Our target is a TetR family transcriptional regulator from Actinomycetes.

Target sequence: MPWDTARTRERLLEAGSRQFAATGFAGTSVADIGRDSGVNKERLYAYFGSKREFFDHVLAYRLDGLLDDLDVPGTGPEAVGAWAGLLWDRYVADPDIARLLAWEGLELDGPAAAAHRTSACAEVTRRLQDVLPTADEQAARHLLLSVITLVTGAWTLSGLAALVTPADDRNDRRAATVRHAVVLARAVQTP

Starting minibinder: MSSKEEFYRLLAELGEKNPDNARAWLAVVEELKGEGIDDEEIYETLTDPLKKFMRDEEEADRARR

In silico complex, binder last:
Amino acid sequence: MPWDTARTRERLLEAGSRQFAATGFAGTSVADIGRDSGVNKERLYAYFGSKREFFDHVLAYRLDGLLDDLDVPGTGPEAVGAWAGLLWDRYVADPDIARLLAWEGLELDGPAAAAHRTSACAEVTRRLQDVLPTADEQAARHLLLSVITLVTGAWTLSGLAALVTPADDRNDRRAATVRHAVVLARAVQTP
Amino acid sequence: MSSKEEFYRLLAELGEKNPDNARAWLAVVEELKGEGIDDEEIYETLTDPLKKFMRDEEEADRARR
């Protein structure tokens, strides 16, 4: 989109976030987005080009910066656990993010906003190497992916979680996830 | 054919079937002009989105039958 009416664009993106998180690309109509946003569907096309391009923009809008503000506090494997806890808390505050990540994986051939998100992932990878100085870059990349997967799975595999740990509440699962992230971090610190 | 001529040709076609939709696209054009965007840029930018809108509306109409 070569121009921007920021308030109308934001209302569309926020409505798209809610609708696509709930029912995905295929399950959401442009009419649903219009009703949710109070912005007519013609403006969606005018600003974003198509429903598919709009979906890509919604993913970029919600997923951009997901990792930017997550500092890896401290040093050592416990820092990785703390980081996993911060990501977990981000999803508690905004569970639509985890749902959009799941829909992205199911419905797109590749990541939305790839250039920016690649840079964000590279920065977290470097921070993981800073806190785990014996981990090489490839080990840190695998650790990043493993920790994100572990945390995100609590939302995307919630039905399975209910079967496997029926007595757990969300805090129980958070604590286990943090402990397991620490274990994974220790594993990449080879002697 | 200029981008303006093509845009208005498509809009007329849309208006024969869906006058309210055509009016909404005109309102978008006027909004963009009010923001100071050059006329030629507006039509160059909006023509492909309008085509996609018209195609999707036709598909939606078929699906409702």

Every structure and outcome we discuss is a computational prediction, and none is measured.

## Mutant 1

We begin with Glu31Tyr + Leu32Met + Leu46Ile + Phe53Met. The binder's Glu31 forms a salt bridge with target Arg43 and a hydrogen bond to Tyr47. Leu32 rests on target Trp3, Leu46 on target Trp3 and Ala46, and Phe53 on target Lys41, Glu42 and Tyr45.

This mutant scores far below the starting design, which stays our template, the best design so far. No reliable complex emerges, and we cannot separate the four mutations' effects.

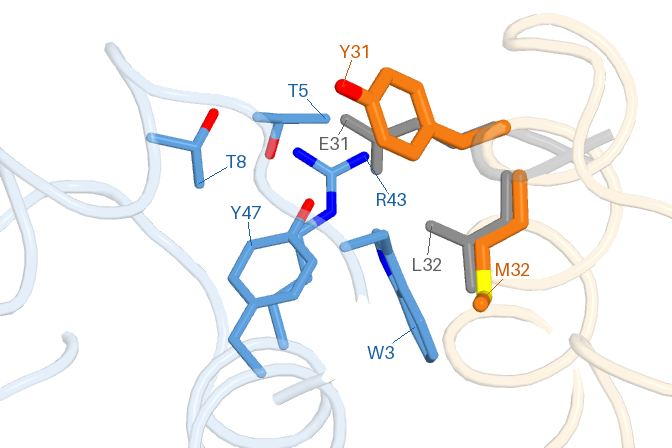
Glu31Tyr + Leu32Met, overlaid on the template's pose, with old side chains gray, new ones orange, and target Trp3, Thr5, Thr8, Arg43 and Tyr47 blue. These views use one predicted model apiece and draw its polar contacts as dashes; a bond that most other predictions lack is treated as absent in the text.

## Mutant 2

Now take Asn21Phe + Val28Leu + Glu31Gln + Ile37Val. On the binder's second helix, Asn21 grazes target Lys41 and Glu42, Val28 leans on target Arg43, and Glu31 bonds to target Arg43 and Tyr47. From a loop, Ile37 touches target Trp3.

Together they are expected to hurt badly, and the binder's placement becomes uncertain. Both mutants so far remove Glu31's charge, which makes that a suspect.

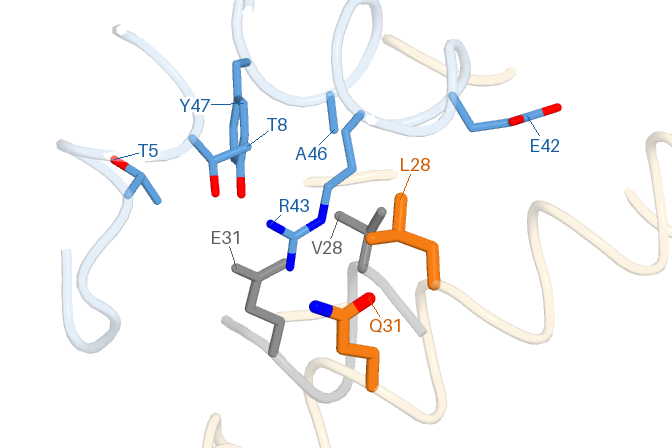
Val28Leu + Glu31Gln, with target Thr5, Thr8, Glu42, Arg43, Ala46 and Tyr47.

## Mutant 3

Ala24Ile enlarges a small side chain on the second helix that sits against target Glu42.

It scores above the template, so we carry it forward. Isoleucine keeps that contact and reaches target Asn40, while binder Asn21 gains a hydrogen bond to target Glu42. The extra carbons probably fill space that alanine leaves empty.

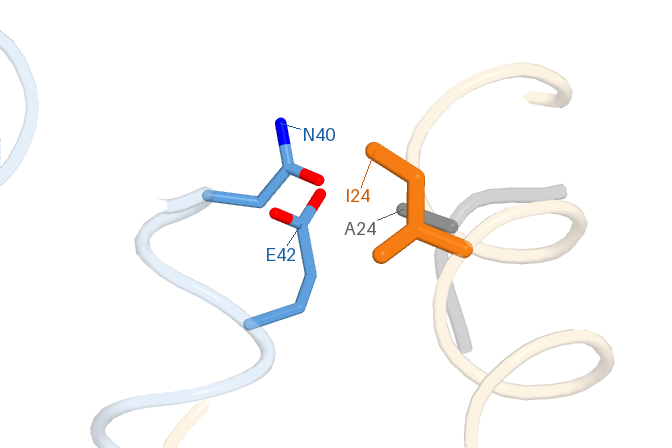
Ala24Ile beside target Asn40 and Glu42.

## Mutant 4

Consider Ile24Lys + Glu31Asp + Phe53Leu + Glu57Tyr. Ile24 touches target Asn40 and Glu42, and Phe53 covers target Lys41, Glu42 and Tyr45. The binder's Glu31 and Glu57 pair with target Arg43 and Lys41, respectively.

The result scores far below the template, with no dependable pose. Shortening one acid and removing the other may disrupt both salt bridges, though the packing changes could matter too.

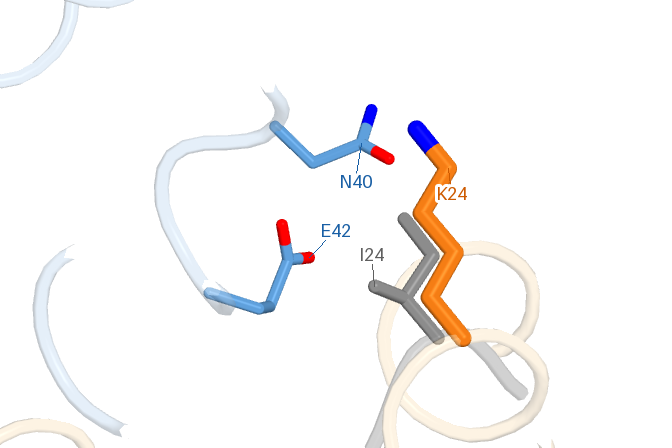
Ile24Lys, overlaid on the template's pose, with target Asn40 and Glu42.

## Mutant 5

Leu46Arg changes a leucine on the binder's third helix that lies against target Ala46.

This is expected to hurt severely, and we get no trustworthy contacts. A long, charged side chain plausibly fits poorly beside alanine's nonpolar methyl group.

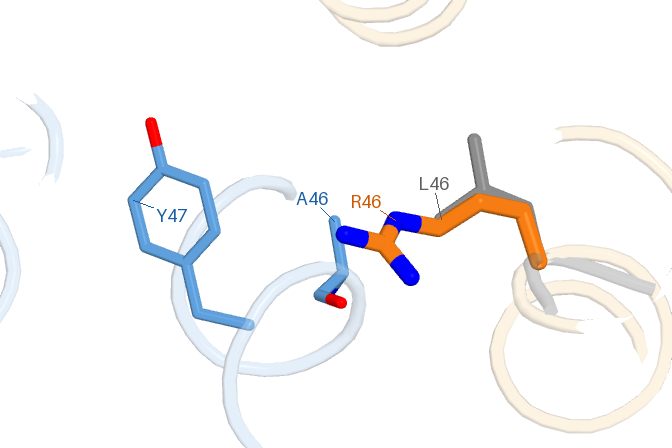
Leu46Arg, overlaid on the template's pose, with target Ala46 and Tyr47.

## Mutant 6

What about Val28Phe? In this template, the valine touches target Arg43 and Ala46.

The mutant scores below the template, so valine stays. The ring keeps both neighbors and adds target Tyr47, so the contacts alone don't explain the drop.

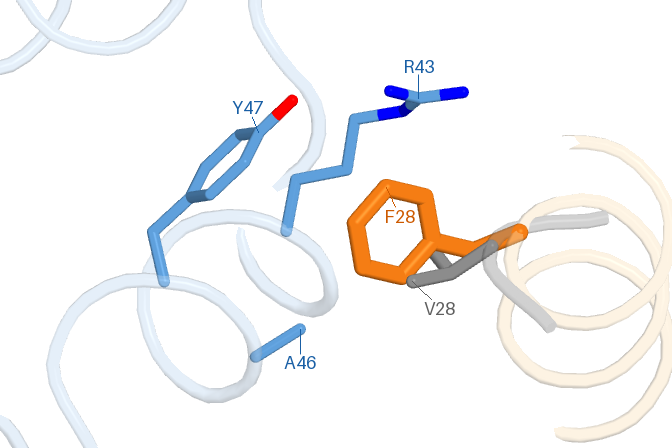
Val28Phe among target Arg43, Ala46 and Tyr47.

## Mutant 7

Glu31Phe puts an aromatic ring in place of the acid that pairs with target Arg43.

We land far below the template's score, without a convincing complex. This time position 31 changes alone, and losing the attraction to arginine is a likely cause.

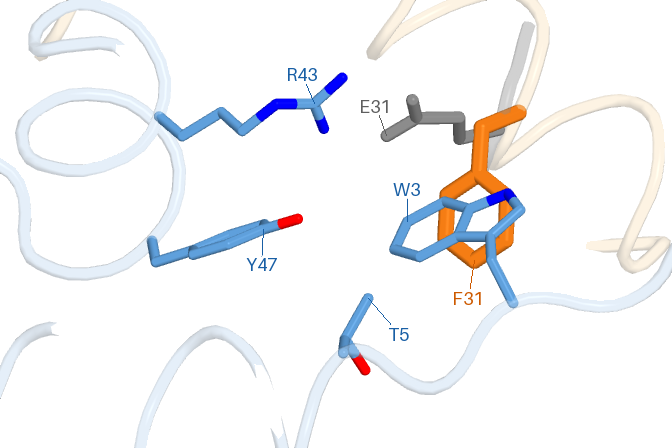
Glu31Phe, overlaid on the template's pose, with target Trp3, Thr5, Arg43 and Tyr47.

## Mutant 8

On the third helix, Lys52Asn replaces a lysine that lies along target Tyr45 and Ser50 and forms a salt bridge with target Glu53.

The mutation is expected to help, and it joins the template. Asparagine gives up the salt bridge, keeps the packing, and hydrogen-bonds to the backbone of target Gly49. A short amide may be easier to hold in place than a flexible lysine.

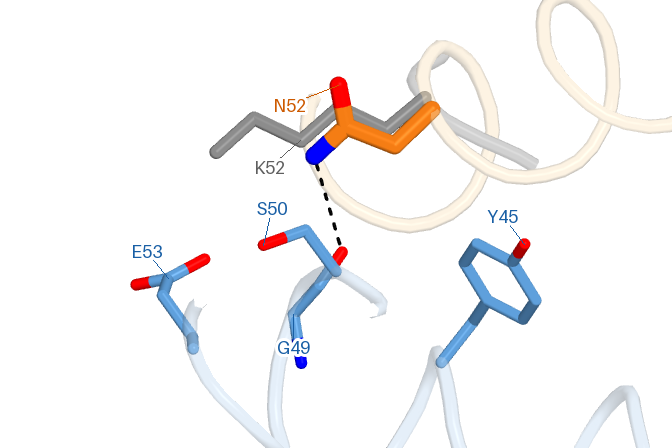
Lys52Asn with target Tyr45, Gly49, Ser50 and Glu53.

## Mutant 9

Val28Phe returns, now with binder Asn52 in place. The valine still touches target Arg43 and Ala46.

Again it scores below the template. The ring adds target Trp3 and Tyr47 to those contacts, and the penalty remains unexplained. Notice that touching more of the target need not improve a design.

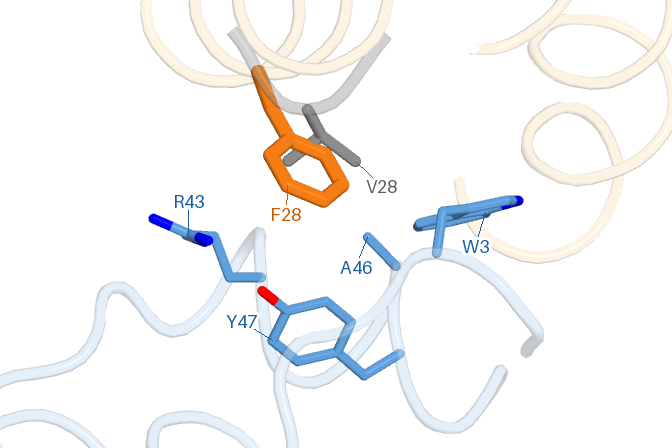
Val28Phe with target Trp3, Arg43, Ala46 and Tyr47.

## Mutant 10

Asp56Glu lengthens a third-helix acid that rests against target Tyr45 and hydrogen-bonds to it.

It scores about level with the template, which we keep. Glutamate preserves those contacts and adds a hydrogen bond to the backbone of target Lys51. Perhaps its greater flexibility offsets that gain.

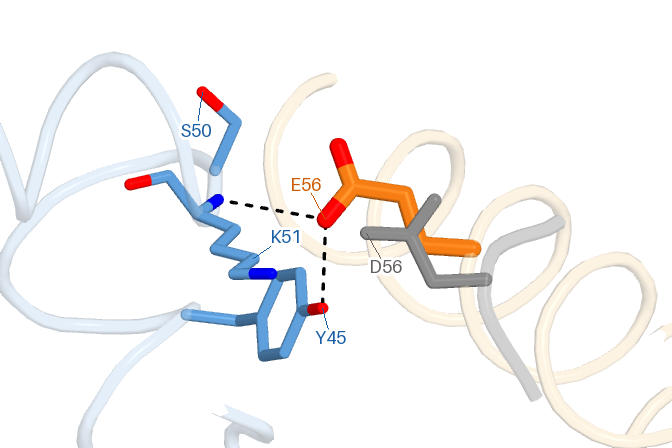
Asp56Glu near target Tyr45, Ser50 and Lys51.

## Mutant 11

Next is Glu35Val + Leu46Asp + Asn52Tyr + Phe53Met. Glu35 hydrogen-bonds to target Thr5, and Leu46 touches target Ala46. Asn52 meets target Tyr45, Ser50 and the Gly49 backbone, while Phe53 covers target Lys41, Glu42 and Tyr45.

The combination is expected to hurt greatly and gives no reliable pose. Charge at position 46 recalls Leu46Arg, but any of these mutations could contribute.

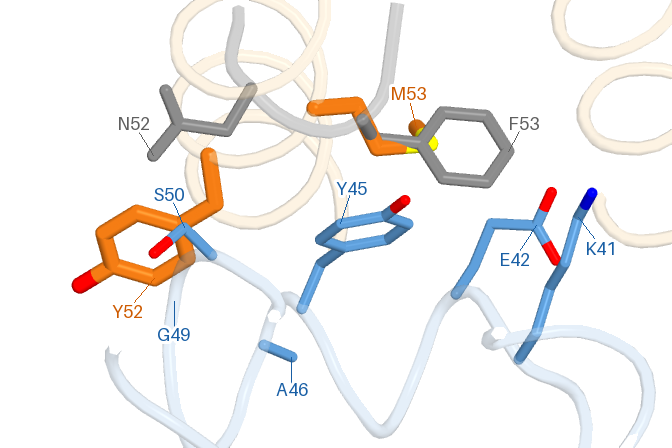
Asn52Tyr + Phe53Met, with target Lys41, Glu42, Tyr45, Ala46, Gly49 and Ser50.

## Mutant 12

Now try Glu31Leu. In the current template, the glutamate pairs with target Arg43, hydrogen-bonds to target Trp3 and Tyr47, and also rests against that tryptophan.

Leucine scores far below glutamate, leaving the binder's position unresolved. Like phenylalanine, it cannot make those polar bonds, which suggests that nonpolar bulk is no substitute here.

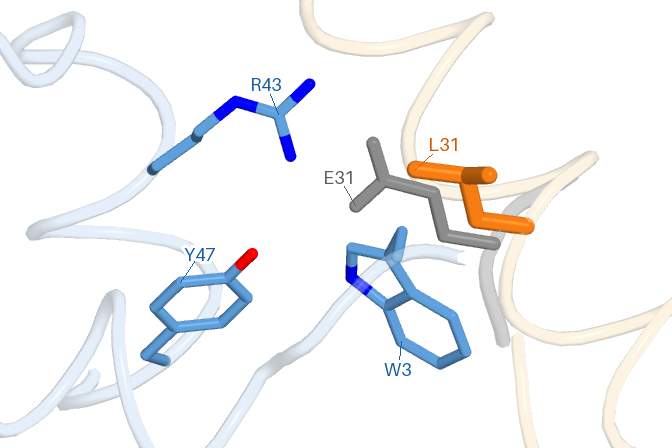
Glu31Leu, overlaid on the template's pose, with target Trp3, Arg43 and Tyr47.

## Mutant 13

Here we have Val28Phe + Leu32Met + Glu35Ala + Asp56Glu. Val28 touches target Arg43 and Ala46, and Leu32 now has no consistent contact. Glu35 hydrogen-bonds to target Thr5, while Asp56 touches and bonds to target Tyr45.

This mutant scores above the template, and all four mutations go forward. Phe28 spreads across target Trp3, Glu42, Arg43 and Ala46. Met32 also meets that tryptophan, Ala35 just brushes it, and Glu56 adds the backbone bond to target Lys51. Elsewhere, binder Glu31 reaches target Met1, Ile24 loses target Asn40, and Leu46 loses target Ala46.

Remember that alone, Val28Phe scores lower and Asp56Glu about level. The changes at 32 and 35 may let the ring settle differently, but no mutant isolates them, so the credit belongs to the combination.

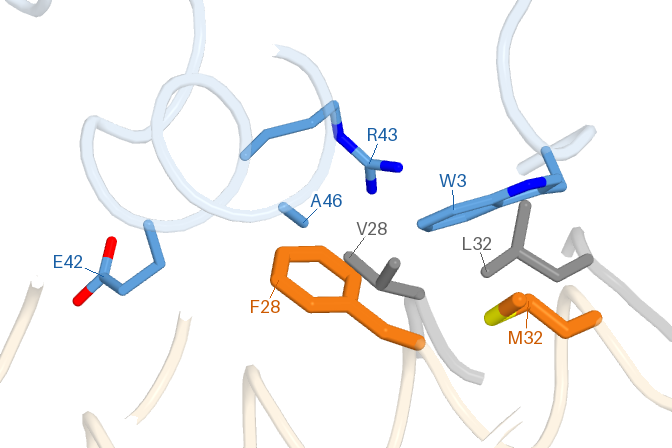
Val28Phe + Leu32Met, with target Trp3, Glu42, Arg43 and Ala46.

## Mutant 14

Glu56Leu replaces the acid that lies against target Tyr45 and hydrogen-bonds both to it and to the target's Lys51 backbone.

It is expected to hurt a great deal, and no credible complex appears. Aspartate and glutamate both suit this position, so their shared bond to the tyrosine, impossible for leucine's side chain, probably matters.

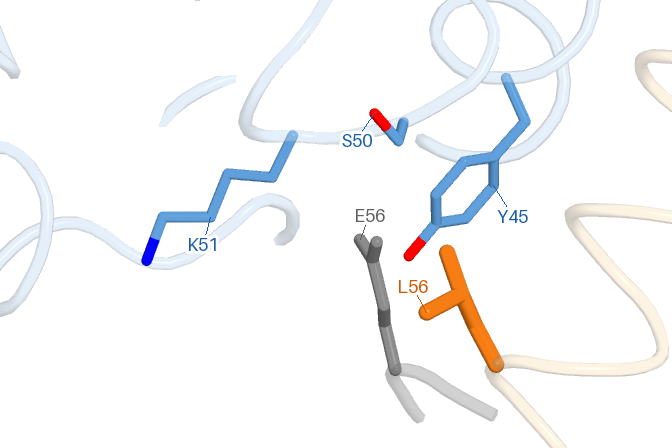
Glu56Leu, overlaid on the template's pose, with target Tyr45, Ser50 and Lys51.

## Mutant 15

Phe28Leu trades the ring touching target Trp3, Glu42, Arg43 and Ala46 for a smaller hydrophobic group.

The mutant scores about the same, so the template stands. Leucine retains all those contacts except Ala46, which binder Leu46 picks up. Ile24 regains target Asn40, and binder Pro49 meets target Tyr45. This redistributed packing may compensate for the missing ring.

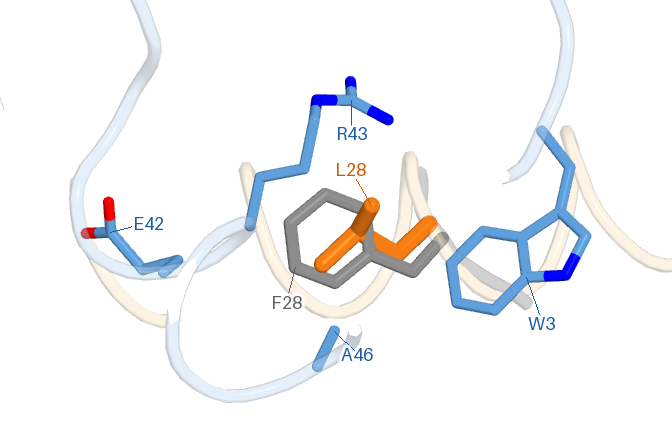
Phe28Leu with target Trp3, Glu42, Arg43 and Ala46.

## What the predictions favor

Our best design is mutant 13, which scores far above the start and has a confidently predicted interface. It carries Ala24Ile + Val28Phe + Leu32Met + Glu35Ala + Lys52Asn + Asp56Glu.

Its sequence: MSSKEEFYRLLAELGEKNPDNARIWLAFVEEMKGAGIDDEEIYETLTDPLKNFMREEEEADRARR

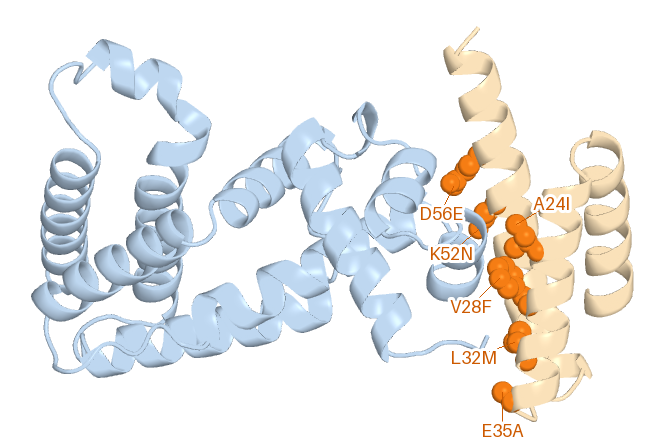
The whole final complex, with the target pale blue, the binder pale orange, and side chains that differ from the start as orange spheres.

So what does this target want? On the binder's second helix, the predictions favor hydrophobic packing around an acidic anchor, Glu31, paired with target Arg43. Ile24 covers target Glu42, and Trp25, never varied, covers target Glu42, Tyr45 and Ala46. Phe28 and Met32 engage target Trp3, and in that setting leucine serves about equally at 28.

On the third helix, they favor polar groups that reach the target: Asn52 for its Gly49 backbone, and an acid at 56 for its Tyr45. Binder Pro49 rests on target Gly49, Phe53 spans target Lys41, Glu42 and Tyr45, and Glu57 pairs with that lysine, though none of these is tested alone.

They argue against nonpolar replacements for the binder's acids at 31 and 56, against arginine at 46, and against enlarging Val28 to phenylalanine on its own.